Nanobody mutations at a mixed helix and strand site on a bacterial ATPase

The site on this bacterial BadF/BadG/BcrA/BcrD type ATPase domain-containing protein posed a problem of mixed chemistry. A binder had to cover small hydrophobic residues and pair with exposed backbone while accommodating both positive and negative side chains. All structures and outcomes described here were computational predictions, untested by experiment.

Target sequence: MRRAGIDIGSRSIELTIMDGETCEVTERFQAETSIDLASQLRNIQDSYRWDVLVSTGYGRHLSQNILGGETVTEIRAYATSAHHFYSEIELVIDLGGQDTKALLLDPCAGQLLKFEMNDKCSAGTGKFFEMMAATMGLSLDELVAAARRGEKLFEINSTCTVFAESEVISLLTTGASVEDIARAIHESLLSKLVSLLSKVMKADAPSVLFVGGGAKNSTLVALLAEAVCKKIIVPEYPEFFGAYGAALLAKNTL

Starting nanobody: QVQLQESGGGLVQAGGSLRLSCAASGSISDFIYMDWDRQAPGKQRELVATIFSSGKTNYADSVKGRFTISRDNAKNTVYLQMNSLKPEDTAVYYCNANSFSSPLGTADYWGQGTQVTVSS

Computed backbone of the complex, before any changes:
Amino acid sequence: MRRAGIDIGSRSIELTIMDGETCEVTERFQAETSIDLASQLRNIQDSYRWDVLVSTGYGRHLSQNILGGETVTEIRAYATSAHHFYSEIELVIDLGGQDTKALLLDPCAGQLLKFEMNDKCSAGTGKFFEMMAATMGLSLDELVAAARRGEKLFEINSTCTVFAESEVISLLTTGASVEDIARAIHESLLSKLVSLLSKVMKADAPSVLFVGGGAKNSTLVALLAEAVCKKIIVPEYPEFFGAYGAALLAKNTL
Amino acid sequence: QVQLQESGGGLVQAGGSLRLSCAASGSISDFIYMDWDRQAPGKQRELVATIFSSGKTNYADSVKGRFTISRDNAKNTVYLQMNSLKPEDTAVYYCNANSFSSPLGTADYWGQGTQVTVSS
Repeated sequence: MRRAGIDIGSRSIELTIMDGETCEVTERFQAETSIDLASQLRNIQDSYRWDVLVSTGYGRHLSQNILGGETVTEIRAYATSAHHFYSEIELVIDLGGQDTKALLLDPCAGQLLKFEMNDKCSAGTGKFFEMMAATMGLSLDELVAAARRGEKLFEINSTCTVFAESEVISLLTTGASVEDIARAIHESLLSKLVSLLSKVMKADAPSVLFVGGGAKNSTLVALLAEAVCKKIIVPEYPEFFGAYGAALLAKNTL
Repeated sequence: QVQLQESGGGLVQAGGSLRLSCAASGSISDFIYMDWDRQAPGKQRELVATIFSSGKTNYADSVKGRFTISRDNAKNTVYLQMNSLKPEDTAVYYCNANSFSSPLGTADYWGQGTQVTVSS
């Protein structure tokens, strides 16, 4: 039996196929989310084979209508994959393109104890970095590298990406270095991650599992580790943890 | 593959000092952080001190004010200066480093350990 999990995000789609008995990941697929999502999903259906499908993410209901199967919430998918791959993990943070989630899990049973989500302020999501990189005329990778070389000299205090963009432009026009501005951009998102995580934080939890596409930002990972004084675990393919959780939940068909 | 090697352990009288060294086979400036941990006989391993890539440090309450973690990036070495040593500081001291690489994520590397024994 082949289990499939699909995570339909605003910026990307992740598909995972697992062996139904061992839960070994046998296939991964990622693509940017198309404007014509319905056709994109049909092409995925033609290219991949599964016996059971679970959909999650922003587009999970459209996916169910086109591909069939069941849906689960992103929170349940992330809780499931986090516990499956990291059985003692208590704290999870997911930095997605559209939203950011923080979860507290029971380390024994993996039961979701608390969660917090930011889906209303793009300044607290991966989209923030993309927009700031564009404002500075940098690629995302260039922004990440610049921030690593920068110093904590400036604050970007805006909760709105449009106002944050104006603050960045002002710093550029006053002659602040690209590196120090990039650092301020990372510090701004970092403060929102720490704030979200603090709402579910258990003081004696030794580590944080950091997932989602935003977890690929090595500068942000290092800054987060320092800010929370905890071990940060970033798994292989951290952007697939929604799809993994969905695939793991596909086991319950009768 | 990163290799870590501790040195500088030994026997010392209470109130004395030791300096531990942890030499890395690669550049230590690429790590997210480096730790010193210790494990006393019959006890669980515990975190002693951390140095982050920024140079910021953090310490366990039991050693704060007595121990100092530092690094020399040119020598790819992290140090633990241990002052005012107590018998309860007796343990095997381990160096740990955490790195990040895409797509592999974060990884921990551990040294073999060095024995510190504090006599009363």

Numbering runs sequentially along each chain, without an antibody scheme, and residues numbered above 120 belong to the target. Each mutant was built on and compared with the template, the best design up to that point.

The first mutant was p.Ile32Met/p.Lys56Pro/p.Pro103Arg. Ile32 in CDR1 had rested on target Ala222, Lys56 in CDR2 on Glu226, and Pro103 in CDR3 had grazed Glu236 and Tyr237. The variant showed reduced predicted binding. Met32 reached Val221 as well, but Pro56 and Arg103 made little contact. Target Lys231 exchanged its salt bridge to Asp108 for one to Asp35, and Thr106 lost its hydrogen bond to Ile232. Those losses may have mattered, though no single mutation could be blamed.

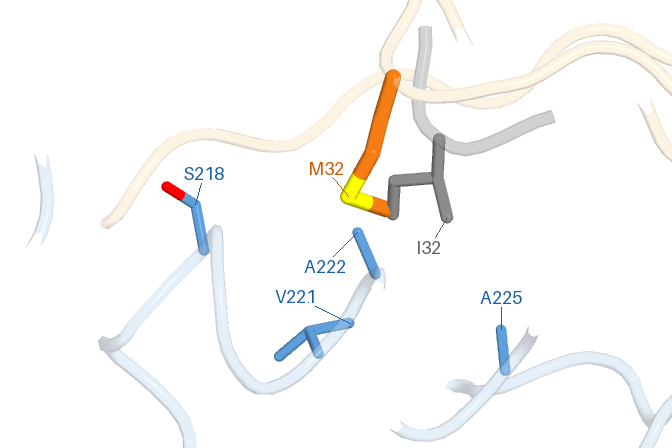
The p.Ile32Met site near Val221 and Ala222, with the old side chain gray, the new one orange and target residues blue. Throughout, dashed lines are the polar contacts of just the one model drawn; only those that persist from model to model count as bonds in the text.

In p.Ser29Trp/p.Leu104Ile/p.Gly105Asp, the CDR1 serine had made a backbone hydrogen bond to target Arg148, while both CDR3 residues had brushed Val234 and Pro235. This binder was predicted to engage the target far less tightly than the template, and could not be placed reliably. Replacing a flexible glycine with a charged residue beside a nonpolar surface was one possible cause.

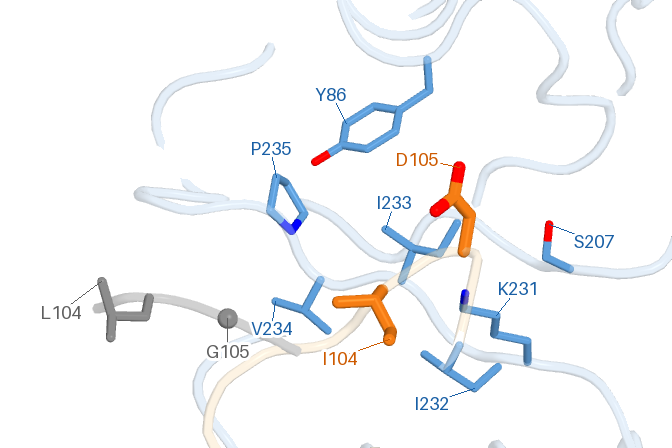
The p.Leu104Ile/p.Gly105Asp sites laid onto the template's pose, near target Ile233, Val234 and Pro235.

The mutation p.Ser102Ile altered a CDR3 residue with no consistent target contact. It kept predicted binding about steady. Ile102 settled against Val234, but the binder shifted, gaining bonds to Lys231 and Ile232 while Phe100 left Lys216 and Ser218. Gains and losses apparently cancelled, and the template stayed.

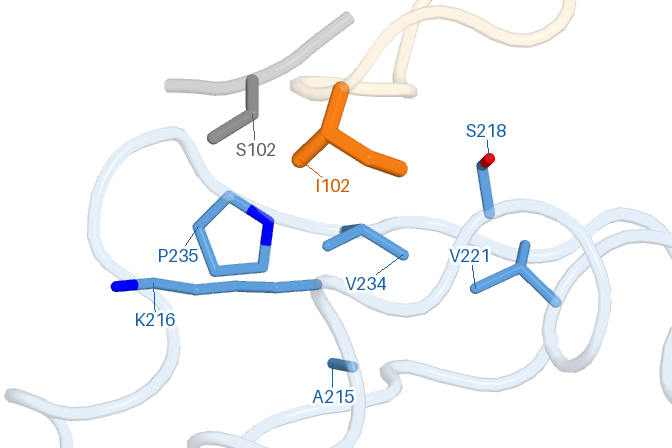
The p.Ser102Ile site with target Lys216, Ser218 and Val234.

Next came p.Phe100Tyr/p.Leu104Arg/p.Ala107Val, all in CDR3. Phe100 had lain against target Lys216, Ser218, Val221 and Val234, Leu104 had skimmed Val234 through Glu236, and Ala107 had no steady partner. The variant was expected to bind more tightly and became the template. Tyr100 kept the ring's contacts and added a hydrogen bond to the Ala215 backbone, Arg104 paired backbone to backbone with Glu236, and Val107 remained uninvolved. The added bonds plausibly helped, but the mutations' contributions were not separated.

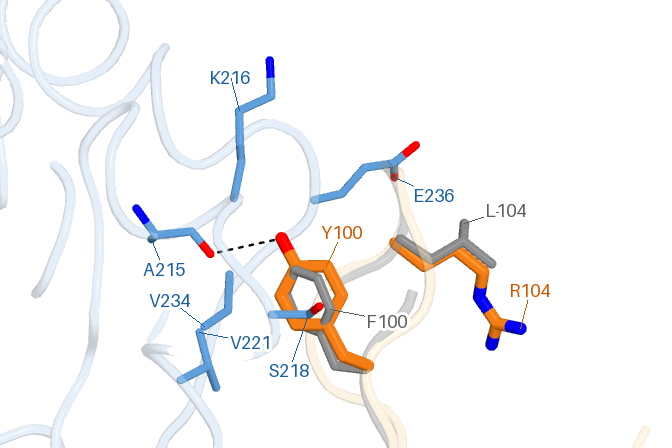
The p.Phe100Tyr/p.Leu104Arg sites with target Ala215, Val221, Val234 and Glu236.

The mutant p.Asn98Tyr replaced a CDR3 asparagine that had no lasting hold on the target. It showed improved predicted binding and was carried forward. Tyr98 lay against Lys231 and Ile232 and hydrogen-bonded to the Ile232 backbone, although a few contacts elsewhere lapsed. Tyrosine probably suited this strand because its ring could cover nonpolar carbons while its hydroxyl reached the main chain.

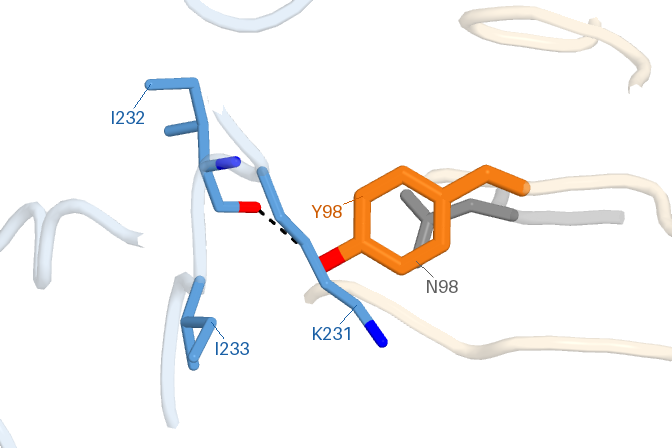
The p.Asn98Tyr site with target Lys231, Ile232 and Ile233.

In CDR1, p.Tyr33Phe removed the hydroxyl from a ring that by then only grazed target Lys231. The binder was modelled to engage about as tightly as the template, which was retained. Phe33 sat more fully against Lys231, and the hydroxyl seemed dispensable.

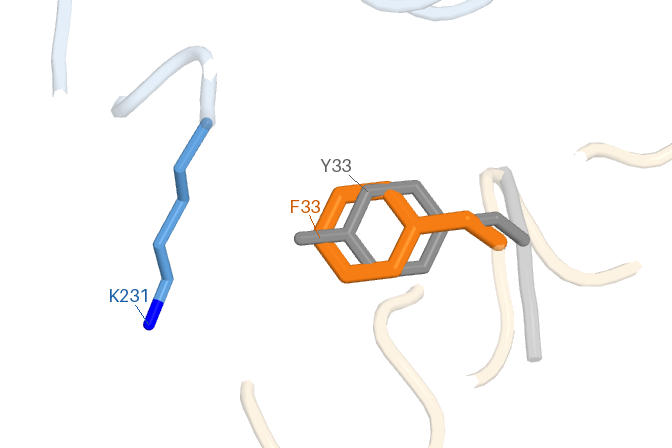
The p.Tyr33Phe site beside target Lys231.

The mutant p.Phe31Ile/p.Ser54Asp/p.Lys56Leu spanned CDR1 and CDR2. Phe31 had bonded through its backbone to target Arg148, Ser54 had hydrogen-bonded to Glu226, and Lys56 had leaned on that glutamate. Together the mutations lowered predicted binding. Leu56 still touched Glu226, but Asp54 put a negative charge beside it, and CDR1 lost its backbone bonds to Arg148. Repulsion and a loosened loop were both plausible causes.

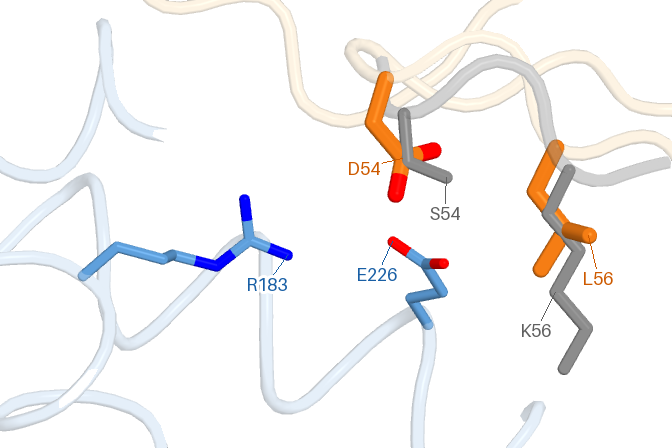
The p.Ser54Asp/p.Lys56Leu sites with target Arg183 and Glu226.

With p.Phe52Tyr, a hydroxyl was added to the CDR2 ring resting on target Glu226. The variant was expected to bind about as tightly as the template and was not adopted. Tyr52 made the same contact without a new hydrogen bond, suggesting that the ring did the work.

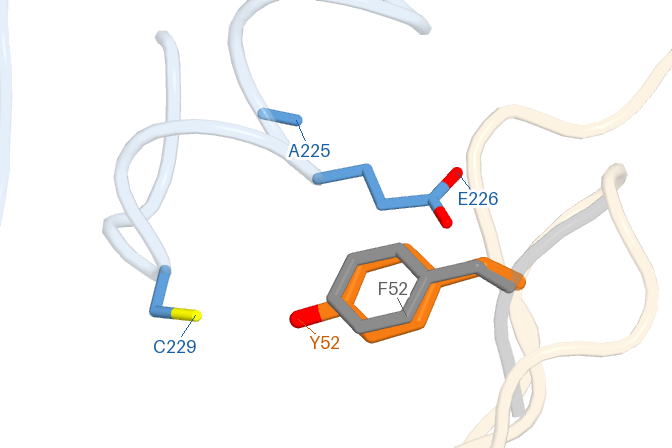
The p.Phe52Tyr site with target Ala225, Glu226 and Cys229.

In p.Asn58His/p.Tyr98Met/p.Pro103Met, Asn58 of CDR2 had lightly touched target Cys229, Tyr98 had gripped Lys231 and Ile232, and Pro103 had brushed Glu236 and Tyr237. The variant showed greatly reduced predicted binding. His58 gained contact with Cys229, but both methionines made only glancing contact, and the CDR1 backbone bonds to Arg148 disappeared. Losing the tyrosine's ring and hydroxyl likely contributed.

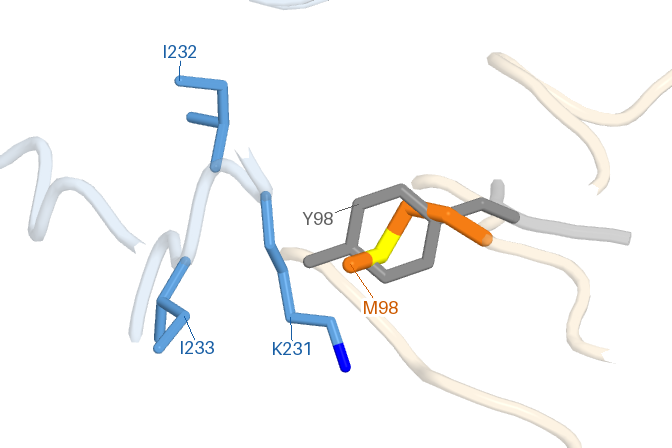
The p.Tyr98Met site with target Lys231, Ile232 and Ile233.

The mutant p.Tyr33Asn/p.Ser54Asp/p.Tyr100Arg replaced the ring near target Lys231, the serine bonded to Glu226, and the ring against Lys216, Ser218, Val221 and Val234. It was predicted to engage far less tightly, and no dependable binding mode emerged. Asp54 could have repelled Glu226, and Arg100 could have fitted poorly beside Lys216 and the valines.

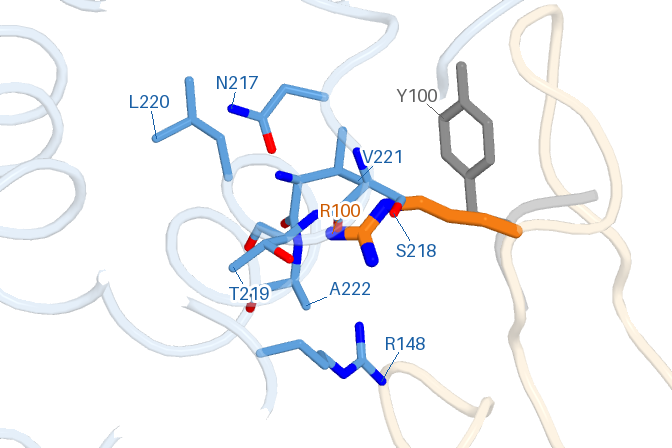
The p.Tyr100Arg site laid onto the template's pose, near target Arg148, Ser218 and Val221.

In CDR1, p.Ser29Phe enlarged a residue whose backbone bonded to target Arg148. Predicted binding held roughly steady, so the template stood. Phe29 kept that bond and laid its ring against the arginine, an extra contact apparently worth little.

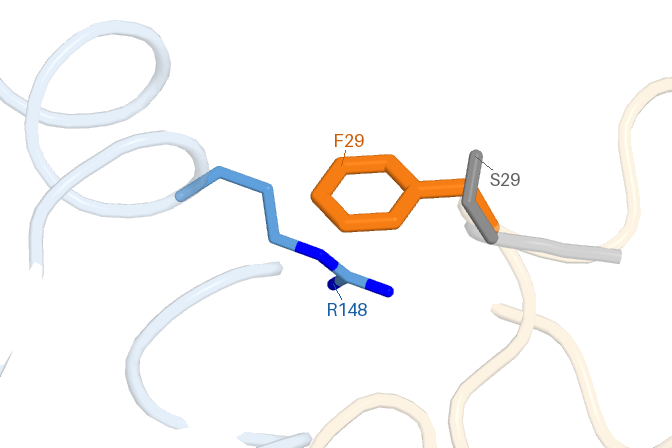
The p.Ser29Phe site beside target Arg148.

The mutation p.Tyr98Arg exchanged the ring against target Lys231 and Ile232 for a positive side chain. The variant was expected to bind far more weakly. Arg98 still hydrogen-bonded to the Ile232 backbone, but no longer covered that residue and brought like charge close to Lys231. The hydrogen bond alone was evidently insufficient, and repulsion probably added to the cost.

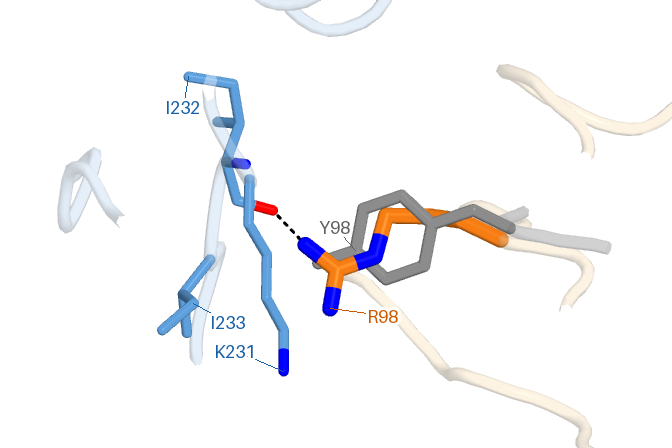
The p.Tyr98Arg site with target Lys231, Ile232 and Ile233.

The mutant p.Ile32Ala/p.Phe52Glu/p.Pro103Ile changed the residues resting on target Ala222 and Glu226, along with the proline near Glu236 and Tyr237. It showed sharply reduced predicted binding, and its position on the target was uncertain. Ala32 offered less nonpolar surface and Glu52 would have faced another glutamate, either of which might have undermined contact with the helix.

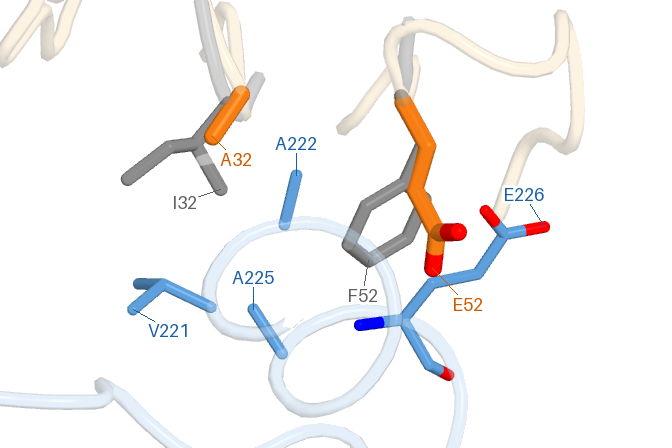
The p.Ile32Ala/p.Phe52Glu sites laid onto the template's pose, near target Ala222, Ala225 and Glu226.

In p.Phe31Leu, the CDR1 residue concerned had bonded to target Arg148 through its backbone. This binder was predicted to engage more tightly and became the template. Leu31 kept the bond and Asp30 came to rest on Ser218, while Ser29 and Asp30 lost their backbone bonds to Arg148. These contacts did not clearly explain the gain.

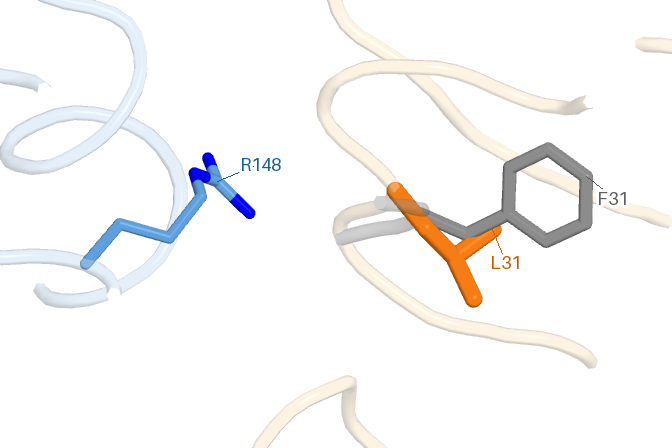
The p.Phe31Leu site beside target Arg148.

The single mutation p.Tyr100Arg removed the CDR3 ring lying against target Lys216, Ser218, Val221 and Val234. It lowered predicted binding drastically and left no trustworthy placement. A flexible cation was probably a poor substitute on this partly hydrophobic patch beside a lysine, and could alone have accounted for the earlier result with Arg100.

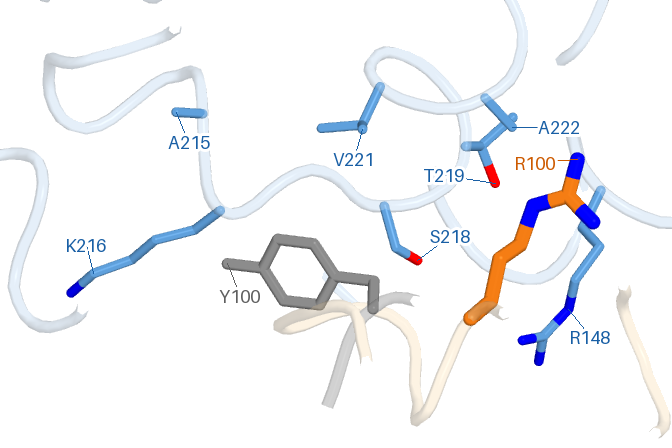
The p.Tyr100Arg site with target Lys216, Ser218 and Val221.

The best design overall was p.Phe31Leu/p.Asn98Tyr/p.Phe100Tyr/p.Leu104Arg/p.Ala107Val, predicted to bind far better than the starting nanobody, with a confidently modelled interface.

Final nanobody: QVQLQESGGGLVQAGGSLRLSCAASGSISDLIYMDWDRQAPGKQRELVATIFSSGKTNYADSVKGRFTISRDNAKNTVYLQMNSLKPEDTAVYYCNAYSYSSPRGTVDYWGQGTQVTVSS

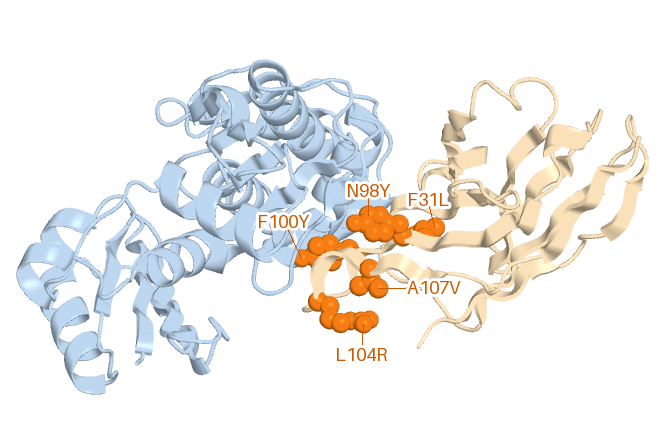
The final complex, with the target pale blue, the binder pale orange and side chains that differ from the start as orange spheres.

The predictions favored an interface anchored by CDR3 aromatics: tyrosine at 98 against target Lys231 and Ile232, and a ring at 100 over Lys216, Ser218, Val221 and Val234. The Tyr100 bond to Ala215 did not persist in the final model, so the ring seemed the essential feature. Binder residues Arg104 and Thr106 paired with the target backbone at Glu236 and Val234, while Asp108 and Asp30 formed salt bridges to Lys231 and Arg148.

Elsewhere the models favored leucine at binder position 31 and were consistent with keeping hydrophobic Ile32 on Ala222, and a ring at 52, a neutral hydrogen-bond donor at 54 and Lys56 around Glu226. Extra bulk at 29 or 102 brought no clear benefit. They most clearly disfavored arginine at 98 or 100, near the target's lysines. Acids at 52 or 54, near Glu226, also looked unfavorable, although these appeared only alongside other mutations.